Engineer: The target is a DUF2835 domain-containing protein from Gammaproteobacteria: MLNEVRFGLRISAEEYLRYYRGQARDALVTATDGRKVRFPAAALRRHVTREGISGFFVLRYDNRGKFHSLEREA

The starting antibody Fv, numbered sequentially along each chain, is: VH: QVQLVQSGAEVKKPGASVKVSCKASGYTFTDYYYHWVRQAPGQGLEWMGYILADDGDTKYNEKFKGKATMTSDTSASTAYMELSSLRSDDTAVYYCARERESDIIYEDYWGQGTTVTVSS VL: DIVMTQSPSTLSASVGDRVTITCKASQSVSDWLAWYQQKPGKAPKLLISPADTLQSGVPSRFSGSGSGTEFTLTISSLQPDDFATYFCQQSLVVPLTFGQGTKLEIK

Modelled complex:
């Protein structure tokens, strides 16, 4: 059974290239419920465009808190 | 109860090597990164690197590449750091600390430290 | 490397005082900032991470604030147990880096 948390994400193309393509291990976001959550920066790669990353996402993790997936929602 | 227990103090001569252990209990060893941090006498904290227990992936502070080697043994729930070609300025307390992989809930535990003294 | 600079290096205060320690990063670390307390002969203890989130078991007189490049640790009413050295640490990029420390001395 997977748990879910949702958040908006806005990362400029410059910020992504500078930090999230190789320097940072994780990304840190504020979920819609106010919690700060982290997940592997590598999960961002499939969502990057030339404009960076922008949208609403669902993060899924297991009962041990381990990352499962990051998917764009709508 | 979560525990991180490090091996005992070591006294070494210049040129020797030392292997410090960090044994985990009370939780799933492979869910965590294990960081190594040193503190020379009277000085601040210096991050040396980490190992992810799940797959053995490591990251080293460039300053310690070639000096430190980090490994783990999943069957023993133990992280290790070996220091080679010891010099007197390697005298310090060496700490291990855990960090949860892909963690939605933040936790942090430190071992008690291992004093390594390098003298002739 | 991201340089973390703490101020002051030493702080003398009395029991009951409100104290503030500042940490500046050489470039933005977003909210990836932790505060540690270290007493002589002991391992560091995590107080706050990320930035303003108080760790379980840490007294509520401790608080953190800030984001990006400037962060503060505040102790609202200093207790004798708070005599220690305090470190900030960024964990956004490797190498992870600590501030040089702030020694809090009780007068």
């Amino acid at each position: 059974m997977l748990n879910e948390v949702r958040f908006g994400l806005r990362i400029s193309a410059e910020e992504y290239l500078r930090y999230y393509r190789g320097q940072a291990r994780d990304a840190l976001v504020t979920a819609t419920d106010g919690r700060k959550v982290r997940f592997p920066a590598a999960a961002l790669r499939r969502h990057v465009t030339r404009e960076g990353i922008s949208g609403f996402f669902v993060l899924r993790y297991d009962n041990r808190g381990k990352f499962h997936s990051l998917e764009r929602e709508a | 109860q979560v525990q991180l227990v490090q091996s005992g103090a070591e006294v070494k001569k210049p040129g020797a090597s030392v292997k410090v252990s960090c044994k985990a209990s009370g939780y799933t060893f492979t869910d965590y990164y294990y960081h190594w941090v040193r503190q020379a006498p009277g000085q601040g904290l210096e991050w040396m690197g980490y190992i992810l227990a799940d797959d053995g992936d490591t990251k080293y502070n460039e300053k310690f590449k070639g000096k430190a080697t980090m490994t783990s043994d999943t069957s023993a729930s133990t992280a290790y750091m070996e220091l080679s070609s010891l010099r007197s300025d390697d005298t310090a307390v060496y700490y291990c600390a855990r960090e949860r992989e892909s963690d939605i809930i933040y936790e942090d535990y430190w071992g008690q430290g291992t004093t390594v003294t390098v003298s002739s | 490397d991201i340089v973390m600079t703490q101020s002051p290096s030493t702080l003398s205060a009395s029991v009951g005082d409100r104290v503030t320690i500042t940490c500046k990063a050489s470039q933005s670390v977003s909210d990836w900032l932790a505060w540690y307390q270290q007493k002589p002969g002991k391992a560091p203890k995590l107080l706050i991470s990320p930035a303003d989130t108080l760790q379980s078991g840490v007294p509520s007189r401790f608080s953190g604030s800030g984001s990006g490049t400037e962060f503060t640790l505040t102790i609202s009413s200093l207790q004798p147990d708070d005599f220690a050295t305090y470190f900030c640490q960024q964990s956004l990029v490797v190498p992870l880096t600590f501030g040089q420390g702030t020694k809090l001395e009780i007068k």

Analyst: All structures and outcomes here are computed rather than measured.

Engineer: What happens with VH Ser102 to Leu and VH Ile104 to Thr?

Analyst: The mutant ranks lower, so the start remains the running best. VH Ser102 only grazes the target, while VH Ile104 rests against target Val37 and Tyr61. Polar Thr may weaken that packing, but the mutant cannot be placed reliably, so its contacts are unknown.

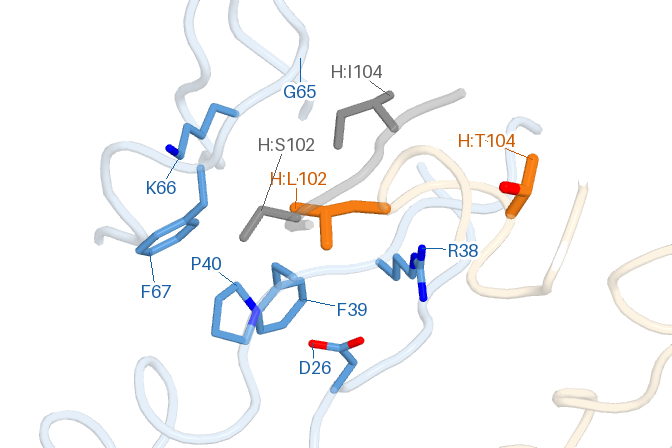
VH Ser102 to Leu and Ile104 to Thr, overlaid on the earlier pose near target Arg38 and Phe67, with old side chains gray, new ones orange and target residues blue. In every panel, a dashed line is a polar contact in that particular model; some don't hold up in repeat predictions, and the text doesn't count them.

Engineer: What about VH Asp103 to Ile, VL Trp32 to Phe and VL Pro50 to Asp?

Analyst: Predicted affinity increases sharply, making this the running best. VH Asp103 hardly engages, whereas Ile nestles among target Val37, Arg38, Phe39, Leu59, Tyr61 and Phe67, with backbone hydrogen bonds to Arg38 and Gly65. Filling this largely hydrophobic pocket plausibly drives the gain, though no substitution is isolated. VL Phe32 keeps Trp's partners, and VL Asp50 forms a salt bridge with target Arg38 as VH Glu99 loses its own.

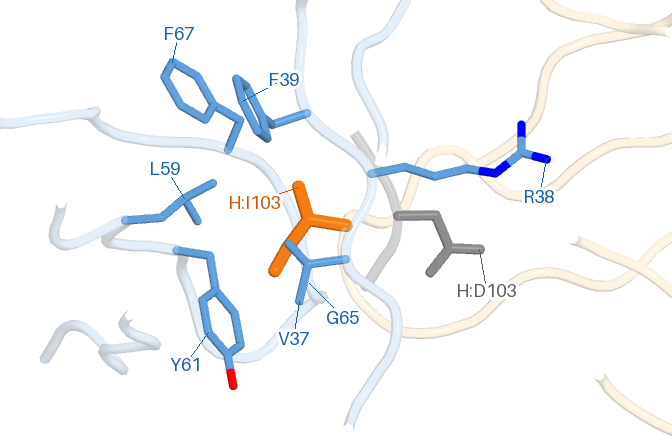
VH Asp103 to Ile, with target Leu59, Tyr61 and Phe67.

Engineer: From there, VH Ile103 to Val, VL Phe32 to Trp and VL Val93 to Leu?

Analyst: This ranks higher and is carried forward. VH Val103 retains the backbone bonds and the packing against target Leu59, Tyr61 and Phe67, and VL Trp32 meets the same residues as Phe. The longer VL Leu93 reaches target Tyr19 and Ala24 as well as Gln23, which may contribute.

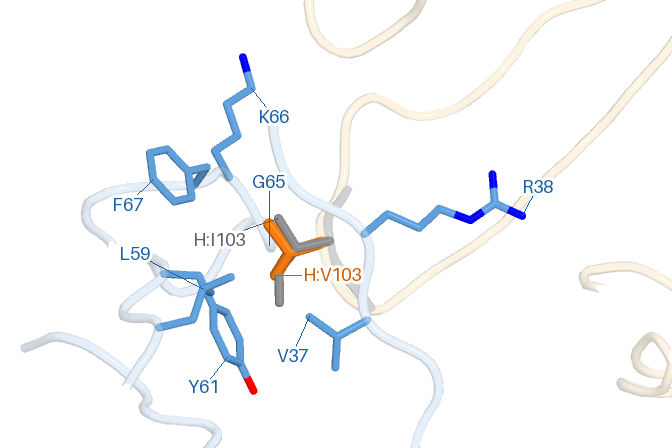
VH Ile103 to Val, with target Leu59, Tyr61 and Phe67.

Engineer: And VL Asp50 to Pro with VL Leu96 to Tyr?

Analyst: The calculation favors the pair, which becomes the running best. VL Pro50 gives up the salt bridge to target Arg38 but adds packing against Lys36. The backbones of VH Arg100 and Ser102 now hydrogen-bond to that arginine, perhaps compensating. VL Tyr96 just brushes target Arg25, where Leu has no lasting contact.

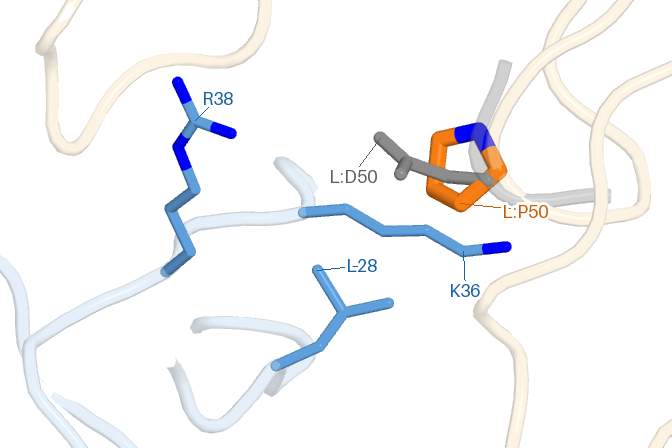
VL Asp50 to Pro, with target Leu28, Lys36 and Arg38.

Engineer: How do VH Asp31 to Gly, VH Tyr33 to Asn and VL Leu92 to Phe fare?

Analyst: They are predicted to diminish binding and are not kept. VH Gly31 loses the salt bridge to target Arg64, and VH Asn33 scarcely reaches target Arg25, which Tyr lies against. These losses may outweigh VL Phe92 extending from target Tyr19 to Tyr20 and Ala24.

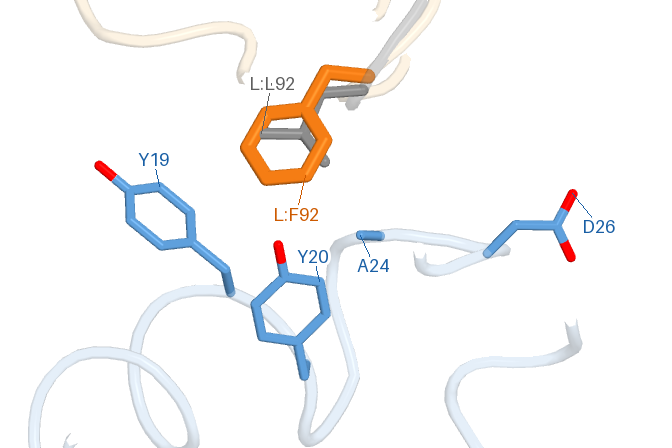
VL Leu92 to Phe, with target Tyr19, Tyr20 and Ala24.

Engineer: What of VH Tyr33 to Gln and VH Ser102 to His?

Analyst: That mutant ranks far below the running best. VH His102 keeps Ser's contacts, while VH Gln33 trades ring packing against target Arg25 for a hydrogen bond. The salt bridge from VH Glu99 to that arginine disappears, as does the bond from VL Pro50's backbone to target Lys36. The new hydrogen bond seems a poor replacement.

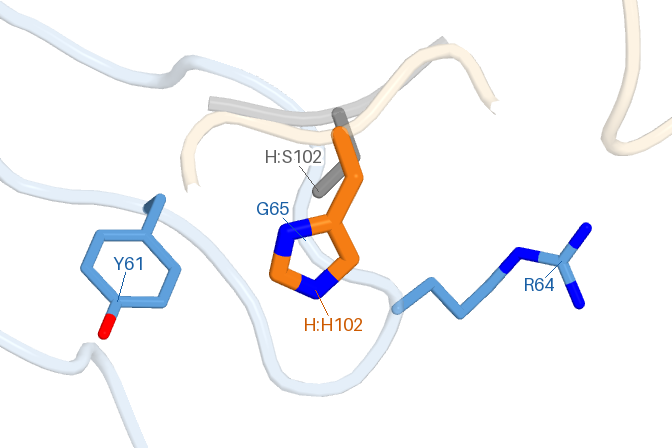
VH Ser102 to His, with target Tyr61, Arg64 and Gly65.

Engineer: Suppose VL takes Asp31 to Trp, Trp32 to Phe and Asp52 to Tyr?

Analyst: Predicted affinity decreases. VL Trp31 sits more firmly against target Leu28 than Asp does, but VL Phe32 loses Trp's contact with target Arg38. VL Tyr52 replaces a salt bridge to target Lys36 with packing and a hydrogen bond. A poorer hold on these basic residues could explain the drop.

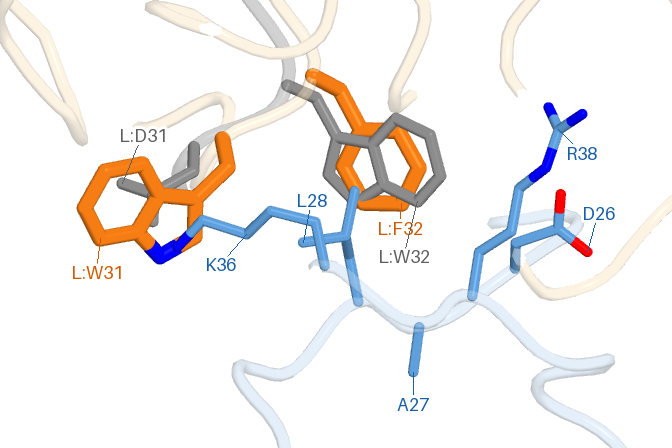
VL Asp31 to Trp and Trp32 to Phe, with target Leu28, Lys36 and Arg38.

Engineer: And VL Trp32 to Tyr with VL Leu92 to Trp?

Analyst: The pair is disfavored by the calculation. VL Tyr32 hydrogen-bonds to the backbone of target Asp26 and Leu28 but no longer leans on Arg38. VL Trp92 adds target Arg18 and Ala24, yet VL Leu93 loses target Tyr19 and Gln23 and meets Gly22 instead, suggesting that the bulky ring displaces its neighbor.

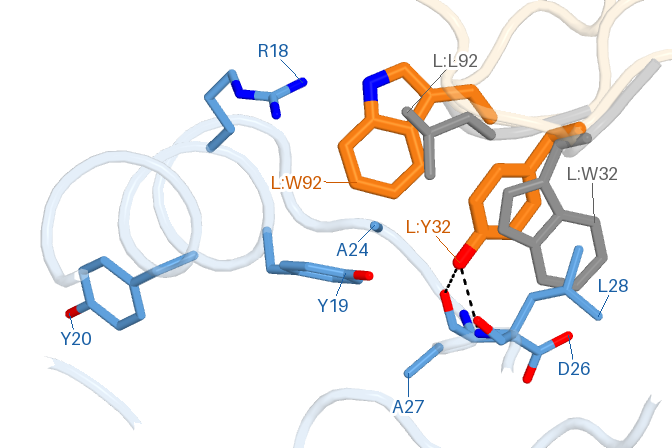
VL Trp32 to Tyr and Leu92 to Trp, with target Tyr19, Asp26 and Leu28.

Engineer: What comes of VH Val103 to Glu, VL Ala51 to Leu and VL Asp52 to Ile?

Analyst: Predicted affinity decreases steeply, and the binder shifts. VH Glu103 loses Val's pocket packing and its bond to target Gly65, probably because a charge is costly to bury. VL Ile52 forfeits the salt bridge to target Lys36. VL Leu51 picks up target Leu28, but VL Pro50 lets go of it.

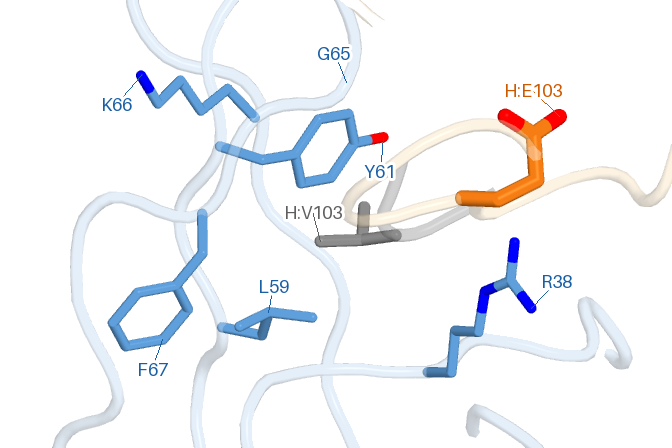
VH Val103 to Glu, with target Leu59, Tyr61 and Phe67.

Engineer: How about VH Tyr50 to Asp, VH Arg100 to Gln and VL Asp31 to Val?

Analyst: This ranks much lower. VH Asp50 swaps aromatic packing against target Arg25 for a salt bridge, and VH Gln100 preserves the backbone bond to target Arg38. VL Val31 settles against target Leu28, while VL Pro50 loses its bond to target Lys36. Target Arg25 may prefer a ring beside its flat guanidinium group to another charge, though the effects cannot be separated.

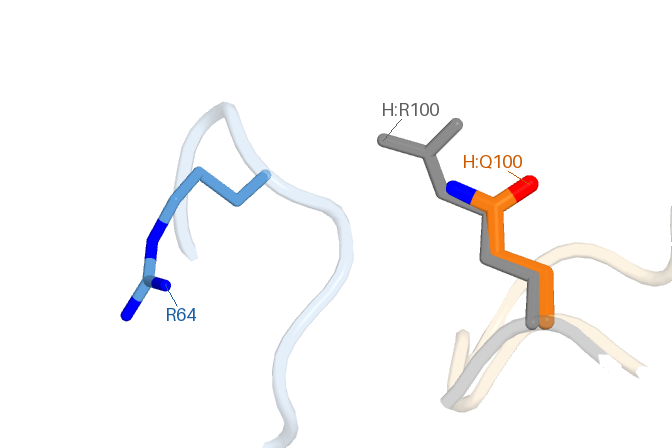
VH Arg100 to Gln, with target Arg64.

Engineer: And VH Glu101 to Gln with VH Ser102 to Ala?

Analyst: Predicted affinity is essentially unchanged, so the running best stands. VH Gln101 turns a glancing contact with target Lys66 into a hydrogen bond, without evident benefit. VH Ala102 still touches target Gly65 and bonds to Arg38 through its backbone, which needs no hydroxyl.

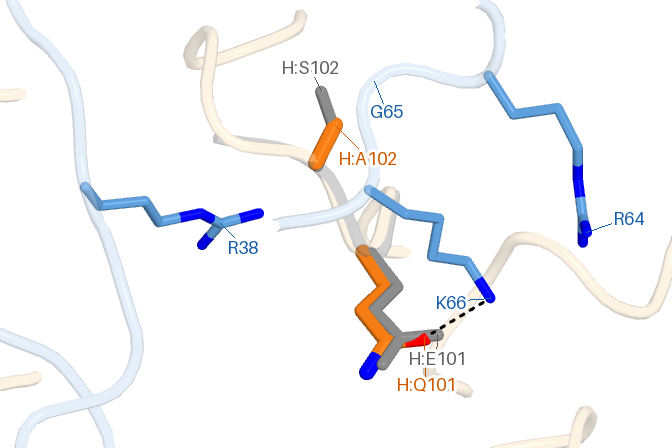
VH Glu101 to Gln and Ser102 to Ala, with target Arg38, Gly65 and Lys66.

Engineer: What do VH Val103 to Asp, VH Ile105 to Pro and VL Trp32 to Phe do?

Analyst: They are predicted to diminish binding greatly. The Fv docks differently: VH Asp103 is out of the pocket, VH Pro105 meets target Leu17 instead of Arg38, and VL Phe32 moves to target Glu14, Leu17 and Arg18. A charge in place of the hydrophobic anchor and a proline constraining the loop may both undermine the earlier arrangement.

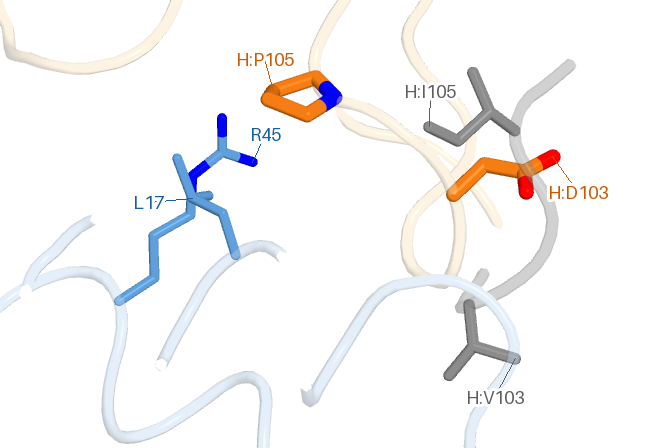
VH Val103 to Asp and Ile105 to Pro, with the earlier binder overlaid on the mutant's pose near target Leu17 and Arg45.

Engineer: What about VH Ser102 to Phe, VH Val103 to Tyr and VL Pro50 to Asp?

Analyst: The calculation strongly disfavors them. No dependable placement emerges, so contacts cannot explain the result. Aromatic rings may be too large where VH Ser102 lies against target Gly65 and VH Val103 occupies the pocket.

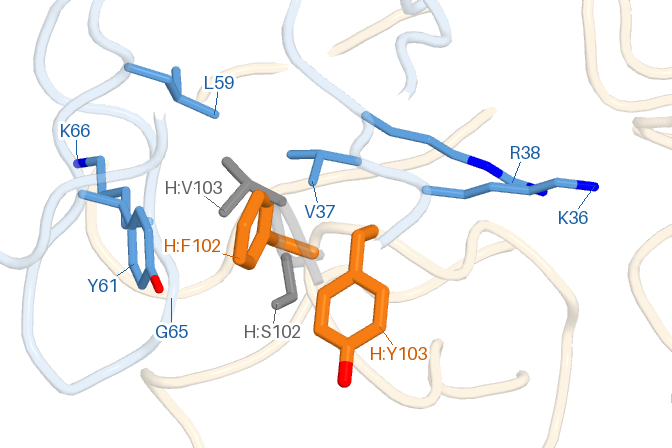
VH Ser102 to Phe and Val103 to Tyr, with target Arg38, Tyr61 and Gly65.

Engineer: And VH Glu101 to Gln, VH Val103 to Glu and VL Ser28 to Leu?

Analyst: The mutant ranks lower. Here VH Glu103 keeps Val's backbone bonds and adds a hydrogen bond to the backbone of target Phe67, but loses target Leu59 and Tyr61. That lost hydrophobic packing is the likeliest cause, since the other two positions only skim the target before and after.

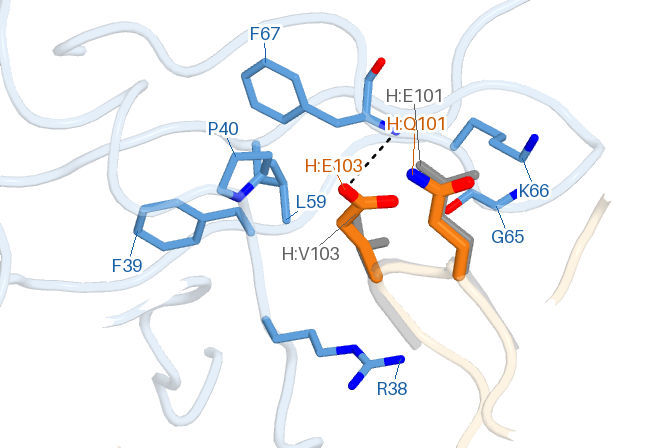
VH Glu101 to Gln and Val103 to Glu, with target Arg38, Lys66 and Phe67.

Engineer: How do VH Tyr50 to Gln, VL Ala51 to Asp and VL Tyr96 to Asp compare?

Analyst: They rank far lower. VH Gln50 hydrogen-bonds to target Arg25 and VL Asp96 forms a salt bridge with it, but the arginine loses its packing with VH Tyr33 and Tyr50 and its pairing with VH Glu99. VL Asp51, like Ala, stays peripheral. Again, polar contacts seem unable to replace the rings.

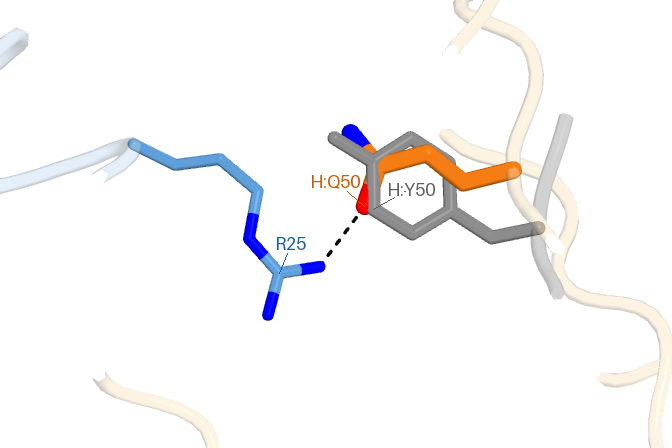
VH Tyr50 to Gln, with target Arg25.

Engineer: Which design ranks highest overall?

Analyst: The fourth mutant, which ranks far above the start and has a confidently predicted interface. Its net substitutions are VH Asp103 to Val, VL Val93 to Leu and VL Leu96 to Tyr: VH: QVQLVQSGAEVKKPGASVKVSCKASGYTFTDYYYHWVRQAPGQGLEWMGYILADDGDTKYNEKFKGKATMTSDTSASTAYMELSSLRSDDTAVYYCARERESVIIYEDYWGQGTTVTVSS VL: DIVMTQSPSTLSASVGDRVTITCKASQSVSDWLAWYQQKPGKAPKLLISPADTLQSGVPSRFSGSGSGTEFTLTISSLQPDDFATYFCQQSLLVPYTFGQGTKLEIK

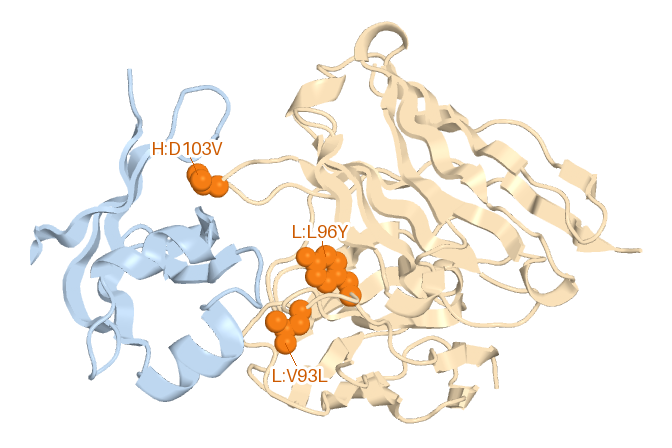
The whole final complex, with the target pale blue, the binder pale orange and side chains that differ from the start as orange spheres.

Engineer: So what does this target want from a binder?

Analyst: The predictions favor a branched hydrophobic residue, Val or Ile, at VH 103, set against target Leu59, Tyr61 and Phe67 with its backbone bonded to Arg38 and Gly65. They favor a small neighbor, Ser or Ala, at VH 102. They also favor VH Tyr33 and Tyr50 around target Arg25, VL Trp32 across target Asp26 through Leu28 and Arg38, and VL Leu92 and Leu93 on target Tyr19. Acids pair with the target's basic residues: VH Glu99 with Arg25 and Arg38, VH Asp31 with Arg64, and VL Asp52 with Lys36.

Because the substitutions come in groups, each preference is an inference. On that basis, the predictions argue against acids or a large ring at VH 103, bulk at VH 102 or VL 92, and trading the tyrosines around target Arg25 for smaller polar residues.